# Binder mutations against an AraC family regulator

The target is an AraC family transcriptional regulator from Cellvibrionales.

Target sequence: MQLPSRDGESSPTNELAPPANRSRTAALIMRMLLSGDLSRLRSETVADELGISPTTLRRRLRAAETSYQQLLDRARQIRCEAQLQERWLPGKTIAWELGYAEVNSFYRAFRRWTGVNYSDFKQQVA

Starting minibinder: MTLEEQLAQAQRKWREAWDAMNGVLEEVSAASASPEGSTEEEDDERYALDQEQIDIAARNFKLIVHLQLAIKRQERAQ

Here is the predicted structure of the unmutated complex.
């Protein structure tokens, strides 16, 4: 995963659910995150692709009352649902596709998004 | 309404929210680089993602998960 990987420390951004994104920069970032390779997209890479400094990127997102990590969490959530509509995958595979360095980070995110453990969900539904 | 009908409805609502968000993202992509002469504030008003659609997608994702579990529980009870 290209995002900071902290063992179990990855702060879920849902306790600070993002307000409405009112930034063209935030919309462009979200487009990149929804369509791109999440294992390679980091905020520095995204800033470079947009032709702005990381400082400018952070400033614009702060003005929109969001952050790169909040957009990433949201994009991961959306892509997770899209993936599960197509087929059931091992948690490790989904974690890899969503750009998590550790599968446990995906399991914590899935539980935060849905209230249930991914392994239990897959076992019962797949 | 059956559990399967509820699931289909949640999936439709999720899809509609996704399509609405994707339409805005495509407009942002189709615009040439930031329009010359526009301010950040003008661009922000023009291209804001609709928080309501984001919230709808998130709620329906959670609902889809729980409905799929409920349907499987119902099937096993038969």
């Amino acid at each position: 995963m290209q995002l900071p990987s902290r063992d179990g420390e990855s702060s879920p951004t849902n306790e600070l659910a993002p307000p409405a994104n009112r930034s063209r920069t935030a919309a462009l970032i979200m487009r990149m995150l929804l369509s791109g390779d999440l294992s390679r997209l980091r905020s520095e890479t995204v800033a470079d692709e947009l032709g702005i400094s990381p400082t400018t990127l952070r400033r614009r997102l702060r003005a929109a009352e969001t952050s790169y990590q909040q957009l990433l969490d949201r994009a991961r959530q959306i892509r997770c649902e899209a993936q599960l509509q197509e087929r059931w995958l091992p948690g490790k595979t989904i974690a890899w596709e969503l750009g998590y360095a550790e599968v446990n980070s995906f399991y914590r995110a899935f539980r935060r998004w849905t209230g249930v453990n991914y392994s239990d969900f897959k076992q019962q539904v797949a | 309404m059956t559990l399967e009908e509820q699931l289909a409805q949640a999936q439709r609502k999720w899809r509609e929210a996704w399509d609405a968000m994707n339409g805005v993202l495509e407009e942002v992509s189709a615009a040439s680089a930031s329009p010359e002469g526009s301010t950040e504030e003008e661009d922000d008003e023009r291209y804001a993602l609709d928080q309501e659609q984001i919230d709808i997608a998130a709620r329906n994702f959670k609902l889809i998960v729980h409905l799929q579990l409920a349907i499987k529980r119902q099937e096993r009870a038969q």

Nothing here is measured in a laboratory: all structures and changes in binding are model predictions.

## Aspartate in place of Phe61, histidine in place of Ile64

What do two polar side chains do on the binder's second helix? Predicted affinity falls sharply. In the parent, Phe61 nestles among the target's Gln77, Cys80, Glu81, Phe110, Trp113 and Thr114, while Ile64 grazes Glu81. The new design cannot be placed reliably. Burying a charge may be costly, but either mutation could be responsible.

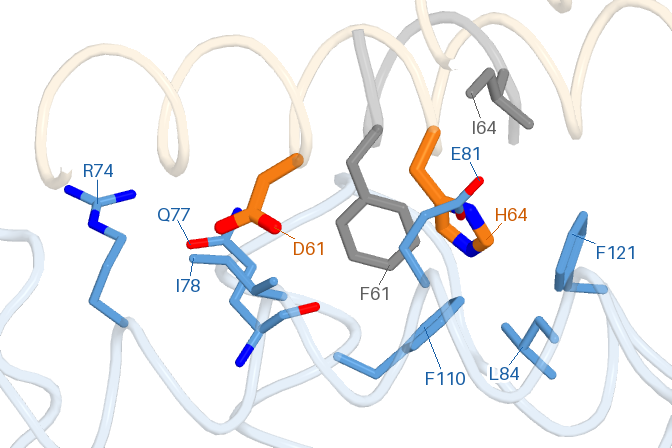
Asp61 and His64 overlaid on the parent's pose near target Glu81 and Phe110, with old side chains gray, new ones orange and target residues blue. The close-ups each come from a single predicted structure, whose polar contacts are dashed; only those that persist from model to model count as bonds in the text.

## Phenylalanine in place of Tyr47

Does this second-helix hydroxyl matter? Predicted affinity holds steady without it. The ring trades target Arg24 for Arg31, and binder Asp43 also leaves Arg24. The hydroxyl appears to add little.

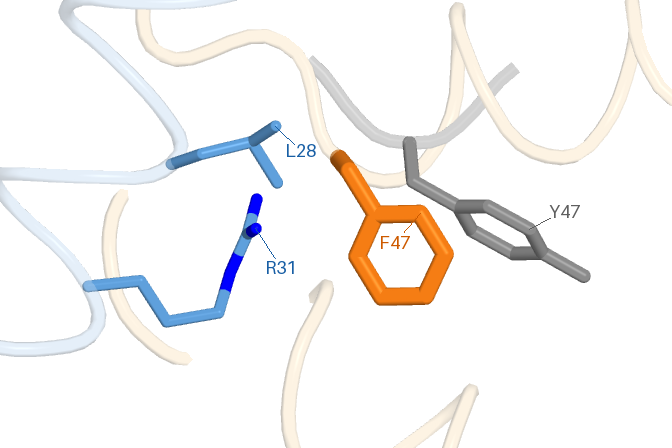
Phe47 near target Leu28 and Arg31, with the parent overlaid on the new pose.

## Phenylalanine in place of Val28, serine in place of Asp44

What comes of adding a ring to the first helix and removing a charge from the second? Predicted affinity stays about level. Both original side chains only skim the target. Phe28 now rests on target Ala27 and Ser44 on target Arg22, without a net benefit.

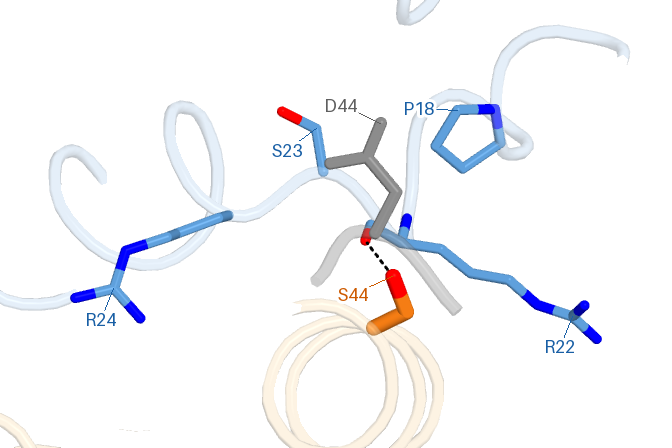
Ser44 beside target Arg22, Ser23 and Arg24.

## Valine in place of Phe61

How does a small hydrophobic residue fare here? Predicted affinity is essentially unchanged. Valine loses target Cys80, Phe110, Trp113 and Thr114 but keeps Gln77 and Glu81, adding a backbone hydrogen bond to the latter. New contacts elsewhere, including binder Trp14 with target Ile78 and binder Met21 with target Leu34, may compensate.

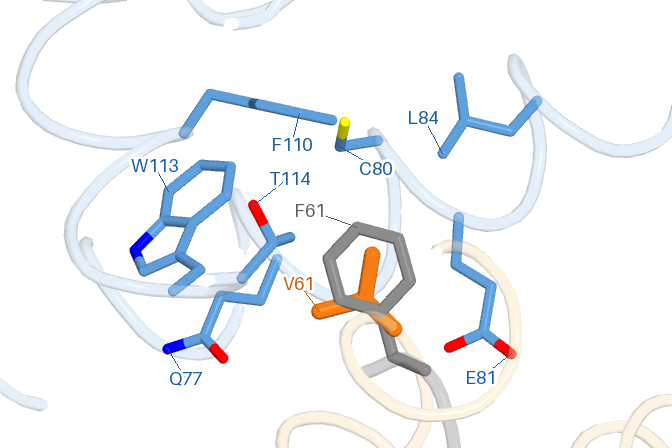
Val61 with target Gln77, Glu81, Phe110 and Trp113.

## Serine in place of Leu69

What follows from a small polar residue late in the second helix? Predicted affinity falls. Leucine lies against target Val116, Phe121, Gln124 and Val125, whereas serine offers just a hydrogen bond to Gln124. Binder Lys72 also loses target Val125. The bond probably cannot repay the lost nonpolar contact.

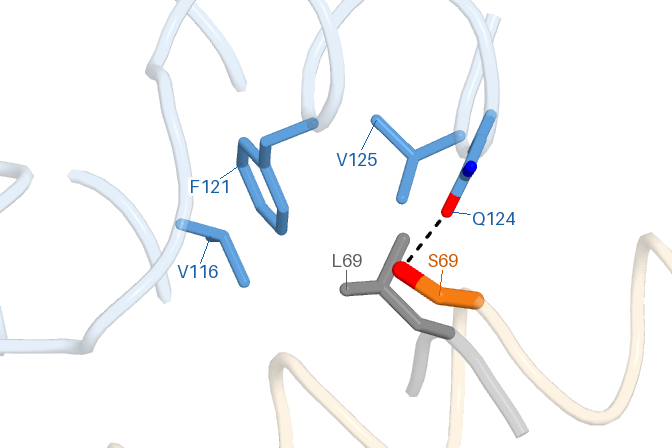
Ser69 with target Val116, Phe121, Gln124 and Val125.

## Tryptophan in place of Tyr47

What does a larger ring do at this position? Predicted affinity rises sharply, and this design becomes the parent. Tyrosine leans on target Arg24, while tryptophan settles against Ser23, Ala26, Ala27 and Leu71, where its broad face plausibly buries more nonpolar surface. Nearby, binder Ser38 gains a hydrogen bond to target Arg24, and binder Glu40 a salt bridge to target Arg22.

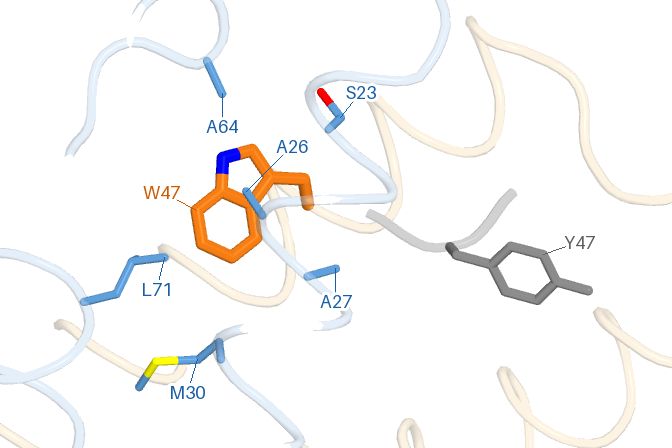
Trp47 among target Ser23, Ala26, Ala27 and Leu71, with the previous binder overlaid on the new pose.

## Leucine in place of Trp14

How does the first helix respond to losing this ring? There is little change in predicted affinity. Tryptophan covers target Ile78, Glu81, Ala82 and Gln85, but leucine reaches only Gln85. A new salt bridge from binder Glu26 to target Arg31 may help offset the loss. The parent keeps Trp14.

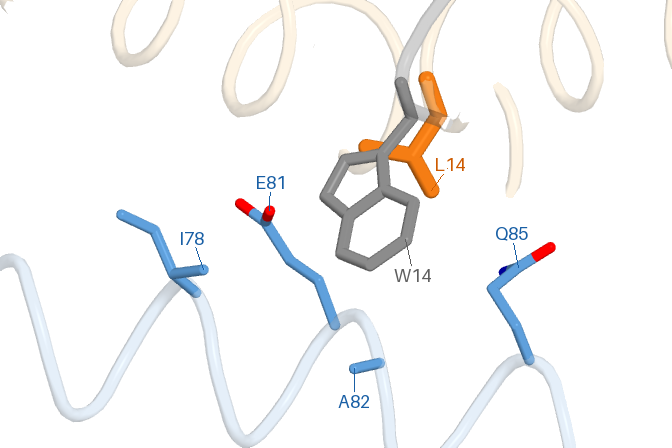
Leu14 with target Ile78, Glu81, Ala82 and Gln85.

## Glutamine in place of Met21, arginine in place of Lys62

What happens with an amide on the first helix and a different base on the second? Predicted affinity hardly moves, and neither mutation is kept. Gln21 largely gives up methionine's contact with target Leu34 and Ile78. Arg62 stays against target Thr114 and adds hydrogen bonds to the backbone there and at Trp113. The effects may cancel, or both may be small.

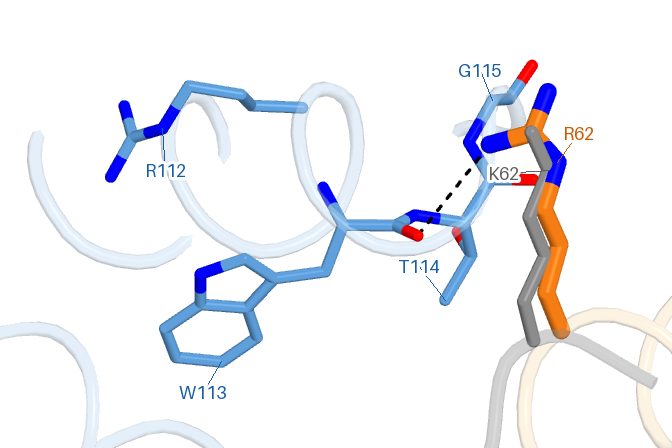
Arg62 beside target Trp113 and Thr114.

## Alanine in place of Ser32

Does removing this first-helix hydroxyl make a difference? The design roughly matches the parent in predicted affinity, so serine stays. Either residue only brushes target Arg24, leaving little to gain or lose.

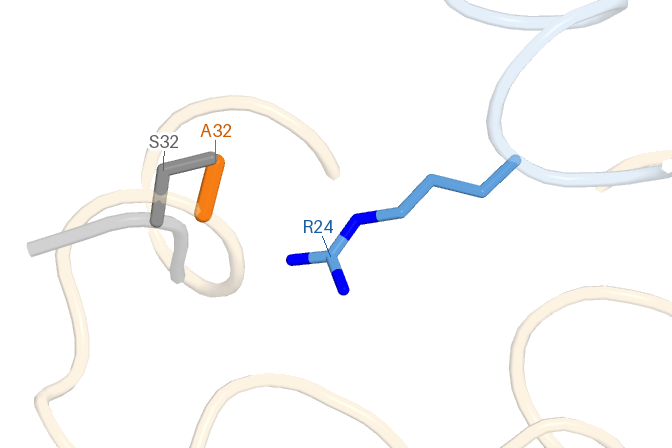
Ala32 near target Arg24.

## Aspartate in place of Glu26, glutamate in place of Ser29

What results from shortening one acid and adding another a helical turn away? Predicted affinity rises, and both mutations join Trp47 in the parent. Neither old residue has a lasting contact in the preceding parent, but both new ones form salt bridges with target Arg31. Binder Asn22 gains hydrogen bonds to that arginine, and binder Leu25 meets target Met30. Charge pairing is a likely reason, though neither mutation is tested alone.

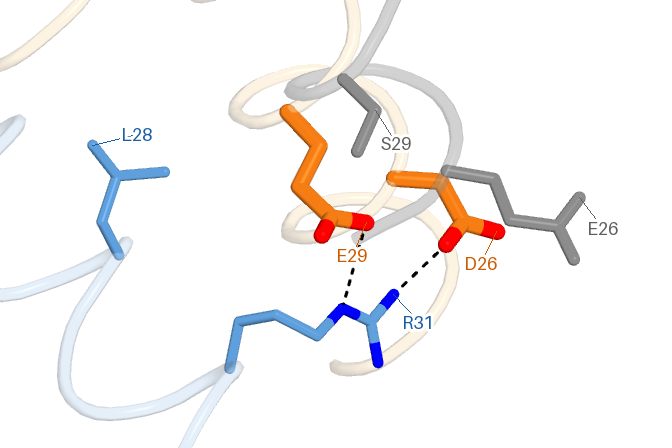
Asp26 and Glu29 with target Leu28 and Arg31.

## Tyrosine in place of Val28, aspartate in place of Ser38

How do a first-helix ring and an acid in the loop combine? Predicted affinity falls. Valine touches target Ala27 and Leu28, tyrosine only Ala27, and either loop residue barely reaches target Arg24. Binder Asn22 loses its hydrogen bonds to target Arg31, suggesting that the pair unsettles the first helix's fit.

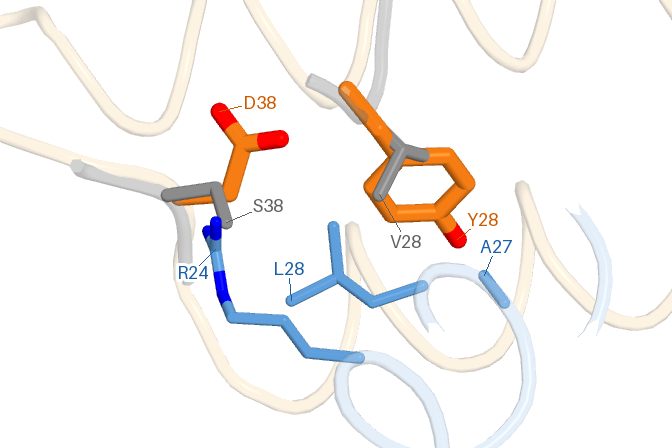
Tyr28 and Asp38 with target Arg24, Ala27 and Leu28.

## Glutamine in place of Arg15, isoleucine in place of Phe61

What if the first helix loses a charge and the second a ring? A large fall in predicted affinity follows. Gln15 gives up a faint contact with target Gln85. Ile61 keeps much of the ring's site, losing target Gln77 and Phe110 but gaining Leu84. Farther off, binder Asp44 loses its salt bridge to target Arg22. Since valine is tolerated at 61 in an earlier parent, ring loss alone does not readily explain the result.

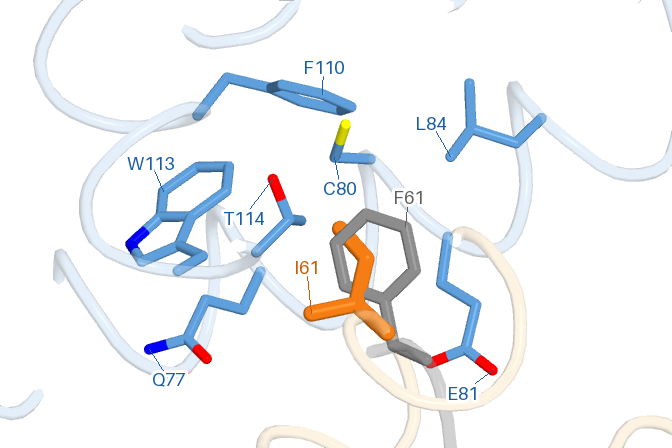
Ile61 among target Cys80, Glu81, Leu84 and Trp113.

## Tyrosine in place of Ala58, leucine in place of Lys62

What does more hydrophobic surface do on the second helix? Predicted affinity falls. Alanine scarcely reaches target Arg74 and Gln77, while tyrosine presses on Gln77 and Trp113 and hydrogen-bonds to the latter's backbone. Leucine, like lysine, touches target Thr114. However, binder Phe61 loses target Cys80 and Phe110. Crowding or the missing charge could contribute.

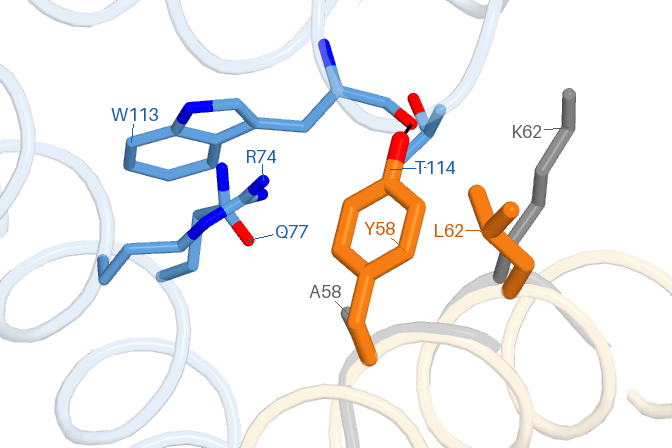
Tyr58 and Leu62 with target Gln77, Trp113 and Thr114.

## Methionine in place of Trp14, tryptophan in place of Gln68

What if one helix gives up a tryptophan and the other receives one? Predicted affinity falls steeply. Met14 loses target Ile78 and Ala82, keeps Glu81 and picks up Gln85. Trp68 keeps target Phe121 but exchanges Val125 for Trp88, and binder Leu69 loses Val125 too. The earlier tolerance of leucine at 14 casts suspicion on Trp68 without isolating it.

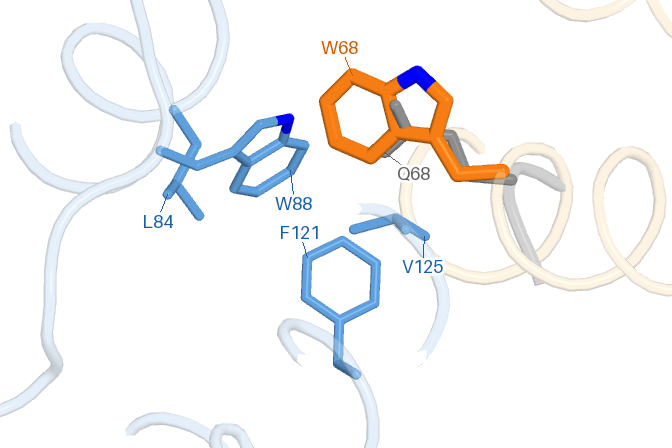
Trp68 with target Trp88, Phe121 and Val125.

## Proline in place of Asn22, threonine in place of Val28

How does the first helix take these two mutations? Predicted affinity falls. Pro22 lacks asparagine's hydrogen bonds to target Arg31, and Thr28 lacks valine's contacts with target Ala27 and Leu28. Between them, binder Leu25 loses target Ala27, Met30 and Arg31. Proline may distort the helix, and threonine's hydroxyl may suit the nonpolar patch poorly.

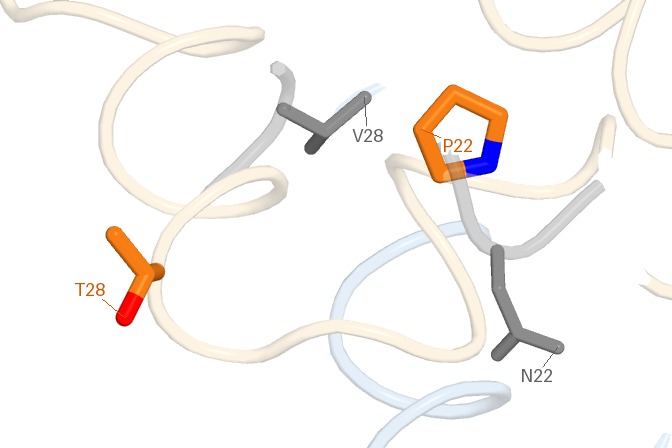
Pro22 and Thr28, with the parent overlaid on the new pose and no target residue near enough to draw.

## Phenylalanine in place of Trp47

How does a single ring compare with tryptophan's fused pair? Predicted affinity falls a long way. Phenylalanine keeps target Ala26 and Ala27 but trades Ser23, Met30 and Leu71 for Asn21 and Arg22. Salt bridges from binder Asp44 and Asp55 to target Arg22 and Arg74, respectively, also disappear. Like tyrosine, phenylalanine seems too small to fill this site.

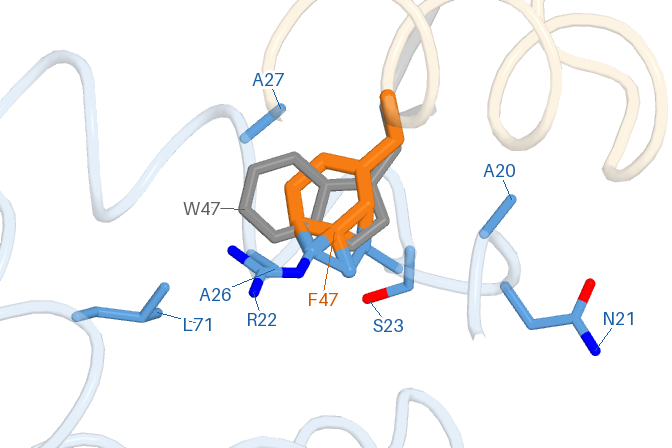
Phe47 with target Asn21, Arg22, Ala26, Ala27 and Leu71.

## What the predictions favor

The best design carries aspartate in place of Glu26, glutamate in place of Ser29 and tryptophan in place of Tyr47. Its predicted affinity is far above the starting binder's, and its interface is modelled with confidence.

Final sequence: MTLEEQLAQAQRKWREAWDAMNGVLDEVEAASASPEGSTEEEDDERWALDQEQIDIAARNFKLIVHLQLAIKRQERAQ

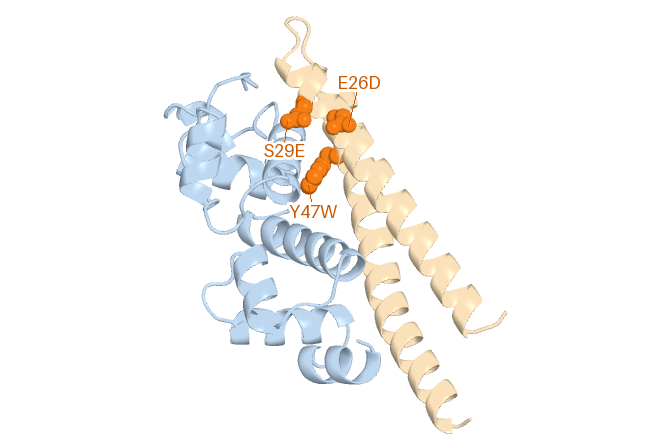
The final complex, with the target pale blue, the binder pale orange and the mutated Asp26, Glu29 and Trp47 as orange spheres.

The predictions most clearly favor tryptophan at binder position 47, against target Ala26, Ala27, Met30 and Leu71. They also favor the acidic pair at binder positions 26 and 29, which join Asn22 around target Arg31, with the binder's Leu25 and Val28 supplying nonpolar contact alongside.

On the second helix, they prefer leucine to serine at 69, facing target Val116, Phe121 and Val125. Position 61 appears to suit a hydrophobic residue: phenylalanine is retained and valine tolerated, though isoleucine fares poorly alongside binder Gln15. Leucine at 14 and alanine at 32 make little difference.

The models argue against smaller rings at 47 and a small polar residue at 69. With less certainty, because these mutations come in pairs, they also discourage an acid at 61, proline at 22 and bulky aromatics at 58 or 68.